# Shaping a nanobody against a bacterial peroxidase-related enzyme

The residue to look at first is a helical histidine on the target, a bacterial peroxidase-related enzyme. Its ring can both pack and hydrogen-bond, and the starting nanobody gathers CDR1 and part of CDR3 around it.

Target: MTWIRTIPWDEAEGELRQAYDWQAASLGEPAEFTRLGSLYPPIVDERLRLYRTVEHCPSSLSPTERQLACYVTSLLNDTPHCGSGLRHKLLGLGLDPALLDAVEARPEEAATGDERLDAICGYAAVLTRSPGAVAEADLARLRSFGLDDLDLVDLNNLVAYYNYINRVANGLGLRTTLNPHEATHAVPPAP

Starting binder: EVQLVESGGGVVQPGGSLRLSCAASGFTEGISVMYWYRQAAGIERELIASISNVGYTNYVDSVKGRFTISRDNSENTMYLQMNSLRAEDTGLYYCATVTSLFFDFVSVWGQGTLVTVSS

Here is the predicted structure of the unmutated complex.
Amino acid sequence: MTWIRTIPWDEAEGELRQAYDWQAASLGEPAEFTRLGSLYPPIVDERLRLYRTVEHCPSSLSPTERQLACYVTSLLNDTPHCGSGLRHKLLGLGLDPALLDAVEARPEEAATGDERLDAICGYAAVLTRSPGAVAEADLARLRSFGLDDLDLVDLNNLVAYYNYINRVANGLGLRTTLNPHEATHAVPPAP
Amino acid sequence: EVQLVESGGGVVQPGGSLRLSCAASGFTEGISVMYWYRQAAGIERELIASISNVGYTNYVDSVKGRFTISRDNSENTMYLQMNSLRAEDTGLYYCATVTSLFFDFVSVWGQGTLVTVSS
């Protein structure tokens, strides 16, 4: 339950209704996060458009790299709504639940066994916890693992965007989750 | 319209077994991860098991070694094999999944199937 009034789908009109109907075509109904902005419909549309732009950056970041950086961000901001959705996505990308449990236990010091991925998560952590402490050396480290300037811009925009939506969710009381932390018994996929 | 329907609940003695099924329909895209939850009377729903589209499974400690989750993508169905049942396993069992678009998601729940483990 959120802490502010939202407009139900069947009461939505104009551009709010268009945004709701657009989401429902894929999701089955308007998402809770989208409803959270319903009292000011232009913000709903602009947030969806901005994320679409961020998500389509033609960088070399893999889907796993993108979503794990966002997961670390959401864990550090204690945002269960965003974190649970990202855990679901990461599982759907084929990640081992045991790896996700390890990241959840120590998000500021993610150790995935992949040095590039660890560096990406480390950048997400510093940018989230101490944005004013980010230094040129942090980018140099990422470059040493093969990230070019477009990759760095993409990672920066993505982490910044998730910091924004984490604050929107937490600040208005959106705490709904589906994917709570699970036990460590994981079975690898068949080859 | 997306839908999940559970079946297979019933009354069983301690130490017994049950097999739950969850049939999914109306999904336009593949289902990434499917989940089993249970709810005892007066308690919040708890996640007990999950299975990803690539076969990774996860379980809470209280069911490890006793419960086995599986899925049949050709039948669009998920199963929960419950063995060595205990009284504390009594509750309403729900299957669940998520539809996602970008950072947004919607949880999809079945109506639940009742499991009673009676002494």
């Amino acid at each position: 339950m959120t802490w502010i009034r939202t407009i139900p789908w069947d009461e939505a009109e104009g551009e709010l209704r268009q945004a709701y109907d657009w989401q429902a075509a894929s999701l089955g109904e308007p998402a809770e996060f989208t409803r959270l902005g319903s009292l000011y419909p232009p913000i709903v549309d602009e947030r969806l458009r901005l994320y679409r732009t961020v998500e389509h950056c033609p960088s070399s970041l893999s889907p796993t790299e993108r979503q794990l950086a966002c997961y670390v961000t959401s864990l550090l901001n204690d945002t269960p709504h965003c974190g649970s959705g990202l855990r679901h996505k990461l599982l759907g990308l084929g990640l081992d639940p045991a790896l996700l449990d390890a990241v959840e236990a120590r998000p500021e010091e993610a150790a995935t066994g992949d040095e590039r991925l660890d560096a990406i998560c480390g950048y997400a952590a510093v940018l989230t916890r101490s944005p004013g402490a980010v230094a040129e050396a942090d980018l140099a480290r990422l470059r040493s693992f093969g990230l070019d300037d477009l990759d760095l811009v993409d990672l920066n925009n993505l982490v910044a965007y998730y910091n924004y939506i984490n604050r929107v969710a937490n600040g208005l009381g959106l705490r709904t989750t589906l994917n709570p932390h699970e036990a460590t018994h994981a079975v690898p996929p068949a080859p | 319209e997306v839908q999940l329907v559970e079946s297979g609940g019933g009354v069983v003695q301690p130490g017994g077994s049950l097999r739950l099924s969850c049939a999914a329909s109306g999904f336009t895209e593949g289902i990434s991860v499917m989940y089993w939850y249970r709810q005892a009377a007066g308690i919040e729903r708890e996640l007990i098991a999950s299975i990803s589209n690539v076969g990774y499974t996860n379980y809470v400690d209280s069911v490890k070694g006793r419960f086995t989750i599986s899925r049949d993508n050709s039948e669009n169905t998920m199963y929960l094999q419950m063995n060595s049942l205990r009284a504390e396993d009594t509750g309403l069992y729900y299957c669940a999944t998520v539809t996602s678009l970008f950072f947004d998601f919607v949880s999809v729940w079945g109506q639940g199937t009742l499991v009673t483990v009676s002494s």

That histidine is H88. Numbering runs sequentially along each chain, without an antibody scheme. All structures and binding changes here are computed, and none has been checked by experiment. Every replacement is in the binder, and each mutant is built from and compared with the incumbent, the best design so far.

## Y35K

The Y35K mutant's predicted affinity sinks far below the incumbent's. In CDR1, Y35 hydrogen-bonds to target H88 and rests against H88 and N179. A flexible, charged lysine probably cannot stand in for that ring and hydroxyl, though the mutant has no reliable pose to inspect.

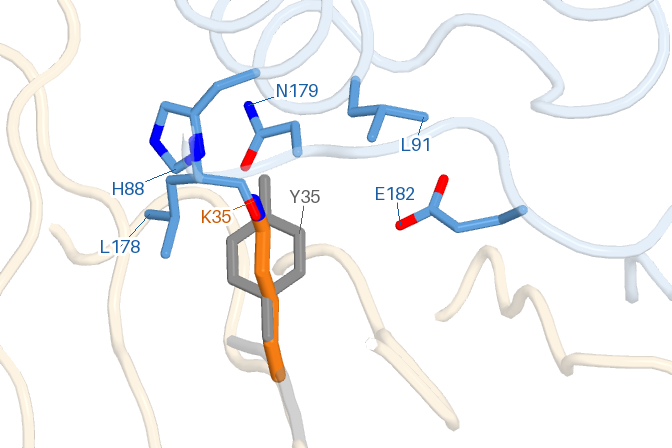
Y35K laid onto the earlier pose near target H88 and N179, with the old side chain gray, the new one orange and target residues blue. Each close-up shows one of several predicted models, with close polar atoms joined by dashes; the description keeps to bonds found in a majority of the models.

## Y59F

For Y59F, the computed call is roughly unchanged binding, so the incumbent stays. Neither ring at this CDR2 position keeps in contact with the target, which likely makes the hydroxyl dispensable.

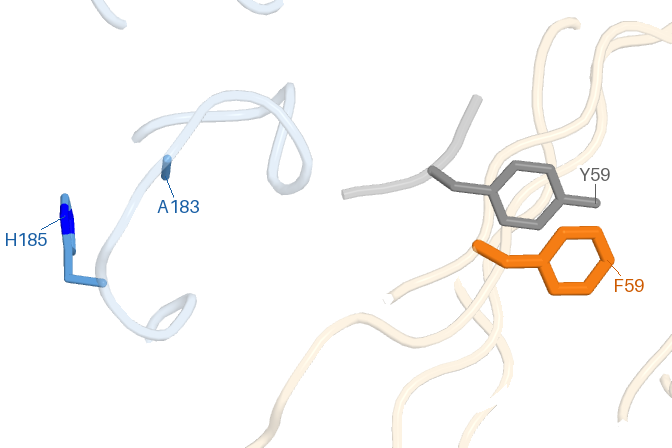
Y59F with target A183 and H185.

## V54P

If V54P goes into CDR2, binding is expected to weaken. Proline lies against target G94 as valine does, but the pose moves and binder N53 loses its hydrogen bond to the target G92 backbone. Proline's rigidity may misalign the loop, outweighing a new bond from binder S32 to target H88.

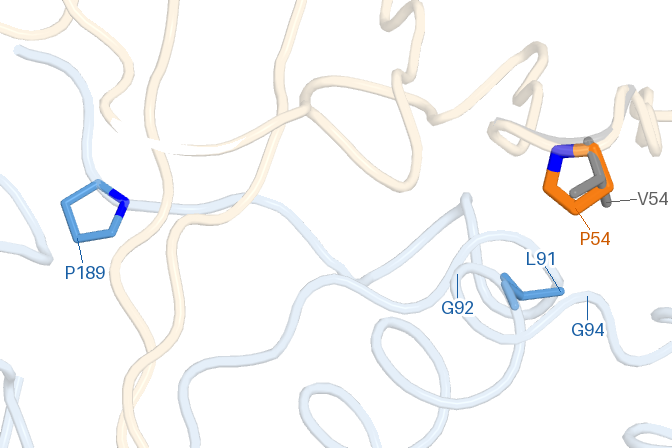
V54P with target L91, G92 and G94.

## N53Y

The modelled affinity of N53Y falls far below the incumbent's. The small CDR2 amide fits against target G92 and hydrogen-bonds to its backbone, whereas tyrosine finds no lasting contact. Glycine leaves its backbone accessible, and a short polar side chain seems better sized to use it.

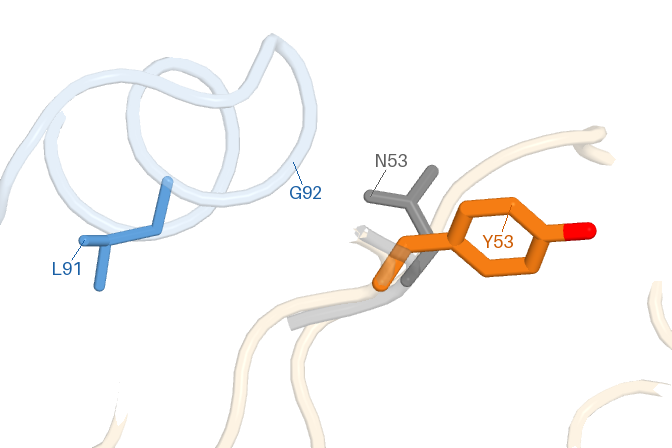
N53Y with target L91 and G92.

## Y35G, N53Y and Y56H

With Y35G, N53Y and Y56H together, the prediction is much weaker binding. The original residues engage target H88, G92 and the L95–P97 stretch, respectively, and the mutant cannot be placed with confidence. N53Y is already damaging alone, so the cost of the other replacements is unknown.

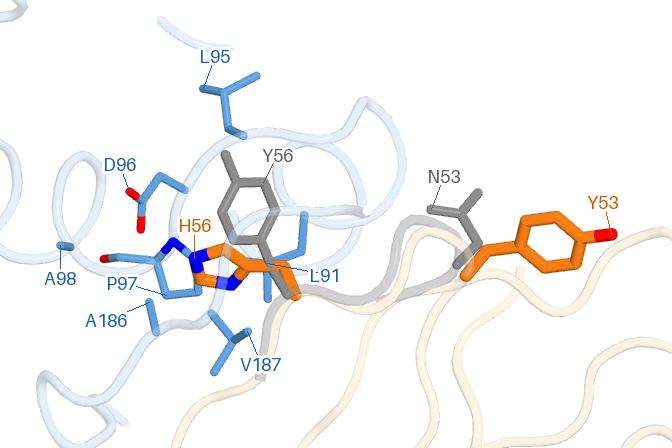
Y56H and N53Y laid onto the earlier pose, with target L91, L95, D96 and P97.

## V54L

Introduce V54L and predicted binding weakens. Valine sits against target G94, while the longer leucine only grazes it. Taken with the proline result, this suggests that valine's compact, beta-branched shape suits the spot.

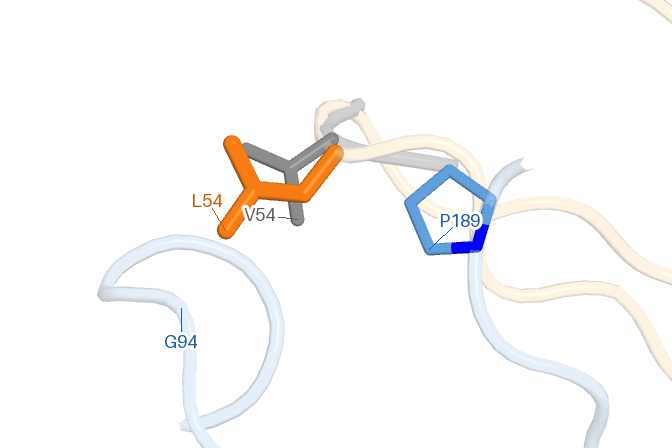
V54L with target G94 and P189.

## S32Y

The S32Y mutant's computed affinity drops below the incumbent's. Serine in CDR1 touches target H88, and tyrosine extends that reach to K89 and G92. Binder D104 also gains contacts with target Q23 and T34, while binder Y35 leaves target N179. These contacts do not readily explain the decline.

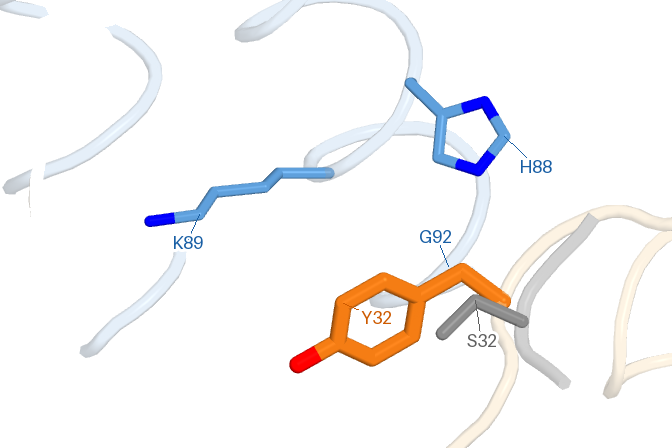
S32Y with target H88, K89 and G92.

## V98N, S100M and D104E

For V98N, S100M and D104E, all in CDR3, the modelled verdict is sharply weakened binding. In the incumbent, V98 lies against target H88 and L178, S100 brushes target L27 and K89, and D104 hydrogen-bonds to target Q23 and T34. No trustworthy pose emerges for the mutant. Lost hydrophobic packing or added length could be responsible, but the effects cannot be separated.

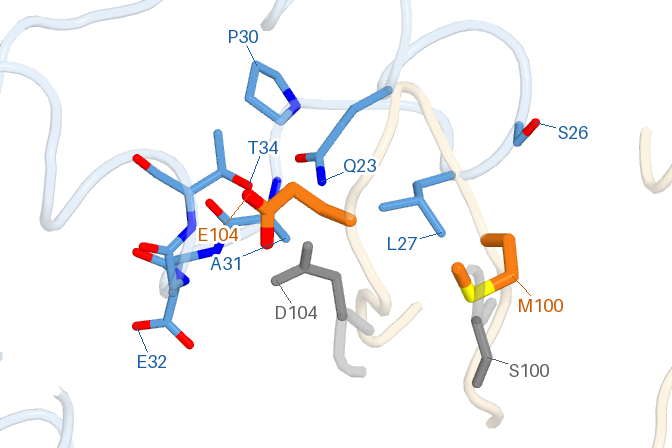
D104E and S100M laid onto the earlier pose, with target Q23, L27, A31 and T34.

## F105I

If F105I is introduced, binding is predicted to weaken greatly. The CDR3 phenylalanine covers target G85, where the absent side chain plausibly leaves room for a flat ring on the helix. Isoleucine touches target H81 as well as G85, but the pose shifts and binder Y35 loses target N179. Hydrophobicity alone appears insufficient here.

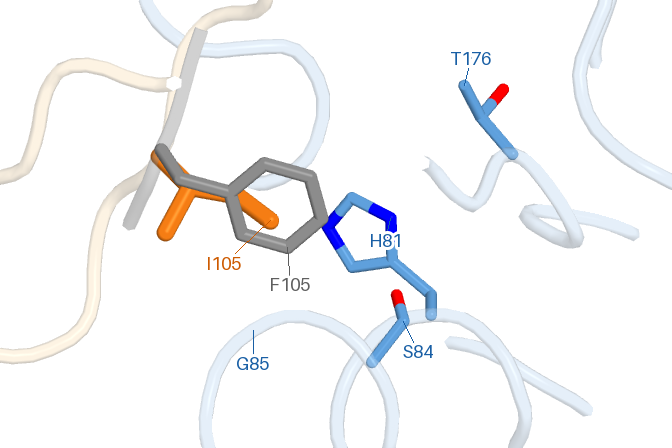
F105I with target H81, S84 and G85.

## N58E

The N58E mutant's predicted affinity rises above the incumbent's. Asparagine in CDR2 only skims target A183 and H185, whereas glutamate forms a salt bridge with target R87 and rests on P97. That pairing probably outweighs the like charge of nearby target D101. Elsewhere, binder D104 gains packing with target Q23, and binder Y35 loses target N179, evidently a tolerable loss. N58E is carried forward.

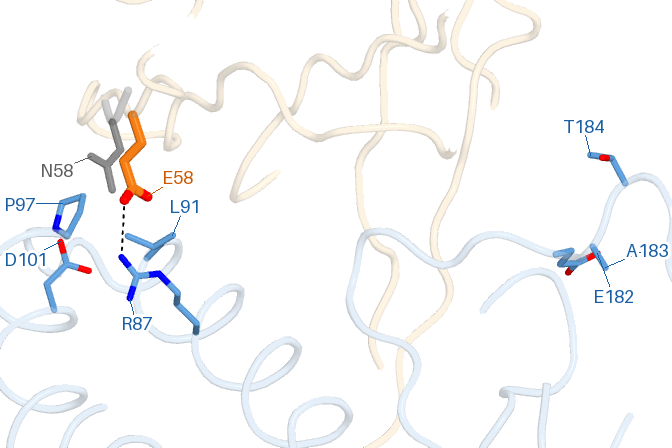
N58E with target R87, P97 and D101.

## S100T

For S100T, the computed call is improved binding over the N58E incumbent. Serine hardly reaches target L27 and K89, but threonine settles against K89, and binder S32 gains a hydrogen bond to target H88. The extra methyl may fill a small gap beside the lysine. S100T is kept as well.

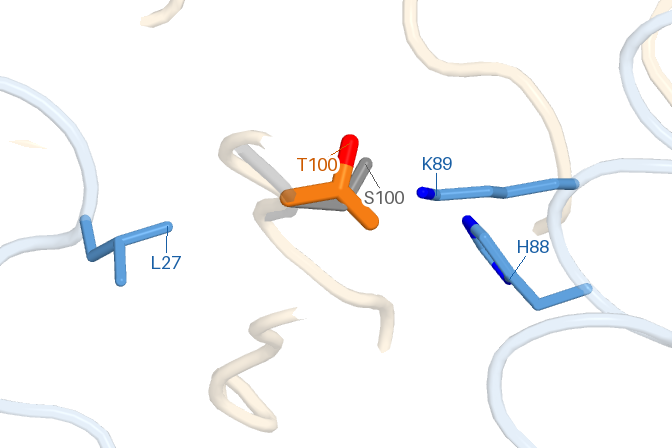
S100T with target L27, H88 and K89.

## F103A

Put F103A into CDR3 and binding is expected to stay about the same. Phenylalanine fills a pocket lined by target F33, L48, Y51, Y161 and I165, of which alanine retains only Y51. Binder F102 gains contact with target E55 and may compensate, but the large ring seems to contribute less than its burial suggests. The incumbent stands.

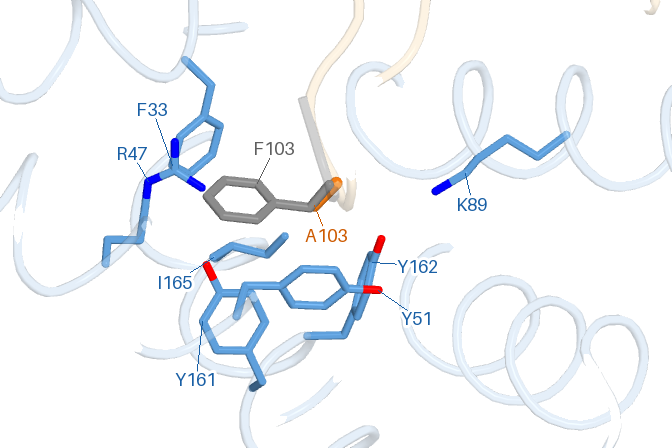
F103A with target F33, Y51, Y161 and I165.

## Y35L, L101G and F103Y

The mutant combining Y35L, L101G and F103Y has a modelled affinity far below the incumbent's, and no dependable pose. Leucine cannot make binder Y35's hydrogen bond to target H88, glycine removes the side chain lying along target W22, Q23, S26 and L27, and tyrosine adds a hydroxyl to the pocket-filling ring. Any of these could contribute.

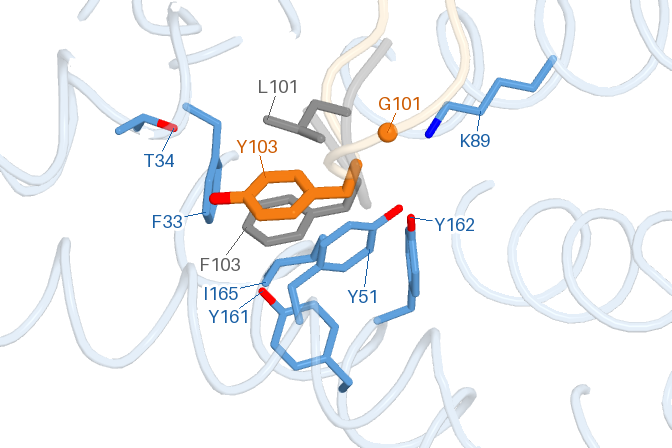
F103Y and L101G with target F33, Y51, Y161 and I165.

## L101F, F103S and S107I

With L101F, F103S and S107I together, the prediction is improved binding. Binder F101 keeps leucine's contacts and adds target L48, previously touched by binder F103. Serine at 103 gives up much of the pocket packing, but stays against target Y51 and Y161 and hydrogen-bonds to R47 and Y161. Isoleucine at 107 leans on target L178, which serine only brushed.

Binder D104 also gains a salt bridge with target R47, and framework Y37 gains packing with target L178. In exchange, binder T99 loses target L27 and binder F105 loses target L178. A smaller residue at 103 may open up the pocket's polar groups, but no single replacement can take the credit. All three join the incumbent.

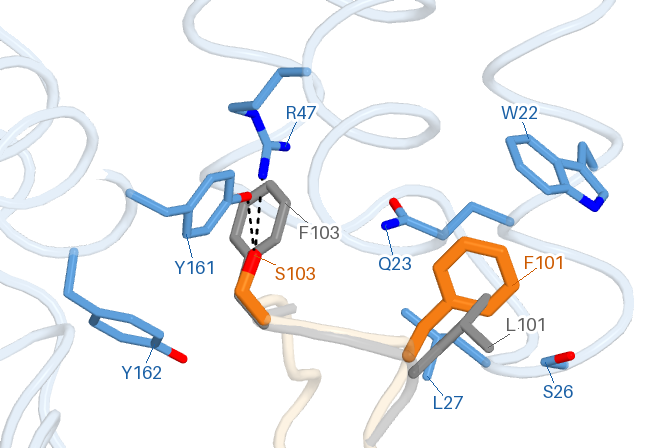
F103S and L101F with target W22, L27, R47 and Y161.

## V98W

If V98W is added, predicted binding weakens. Tryptophan keeps valine's contacts with target H88 and L178 and also reaches T176 and T177. Despite some gains elsewhere, hydrogen bonds disappear from binder S32 to target H88 and from binder Y37 to the target L178 backbone, and binder Y35 stops packing against H88. The bulky indole probably crowds its neighbors.

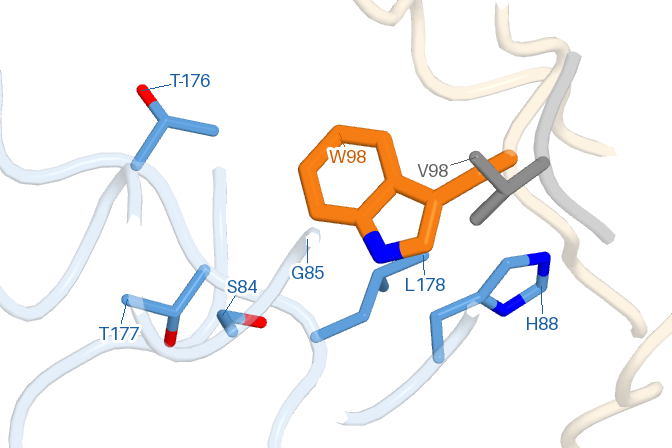
V98W with target H88, T176, T177 and L178.

## Y56N

The Y56N mutant's computed affinity stays about level with the incumbent's. Tyrosine in CDR2 lies across target L95, D96 and P97. Asparagine keeps P97 and hydrogen-bonds to the target backbone at G94 and L95, while binder S52 loses target L91. It looks like an even trade of packing for polar bonds, and Y56 is retained.

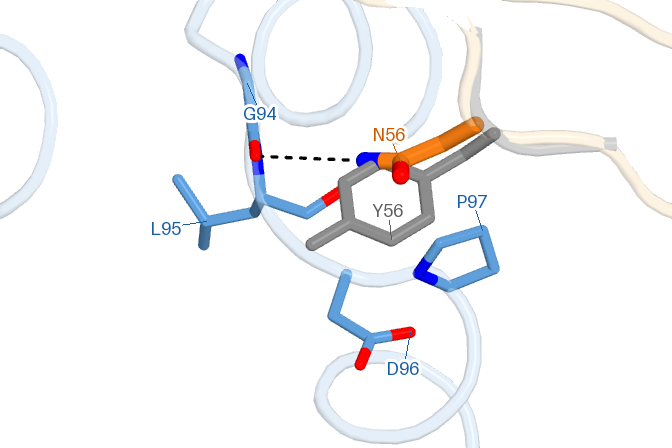
Y56N with target G94, L95, D96 and P97.

## The design with N58E, S100T, L101F, F103S and S107I

The best design overall carries these five replacements. It is predicted to bind far better than the start, with a confidently modelled interface.

Final binder: EVQLVESGGGVVQPGGSLRLSCAASGFTEGISVMYWYRQAAGIERELIASISNVGYTEYVDSVKGRFTISRDNSENTMYLQMNSLRAEDTGLYYCATVTTFFSDFVIVWGQGTLVTVSS

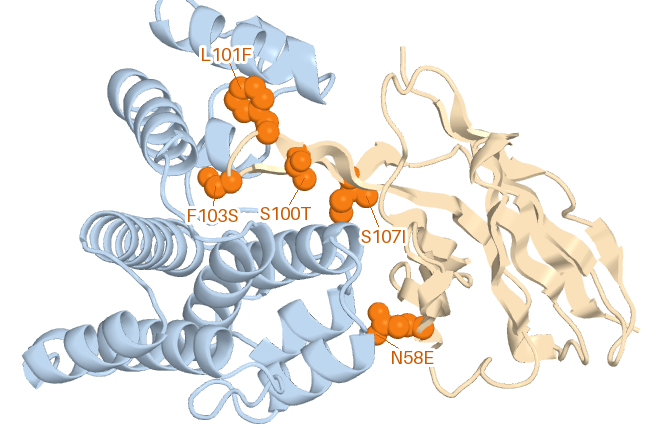
The whole final complex, with the target pale blue, the binder pale orange and side chains that differ from the start as orange spheres.

## What this target wants

Around target H88, the predictions favor tyrosine at binder position 35, with modest neighbors such as S32 and V98. In CDR2 they favor asparagine at 53 for the target G92 backbone, compact valine at 54, and glutamate at 58 facing target R87. Position 56 accepts either tyrosine packing or asparagine hydrogen bonds.

In CDR3, they favor threonine at 100 against target K89 and a flat ring at 105 over target G85. An aromatic at 101, a small polar residue at 103 and a hydrophobe at 107 are favored as a set, with binder D104 pairing with target R47. Binder F102 and V106 also supply packing, though neither is varied.

The predictions argue against extra bulk at 32, 53, 54 or 98, proline at 54, lysine at 35 and isoleucine at 105. Touching more of the target does not by itself improve predicted binding, so check what a larger side chain displaces.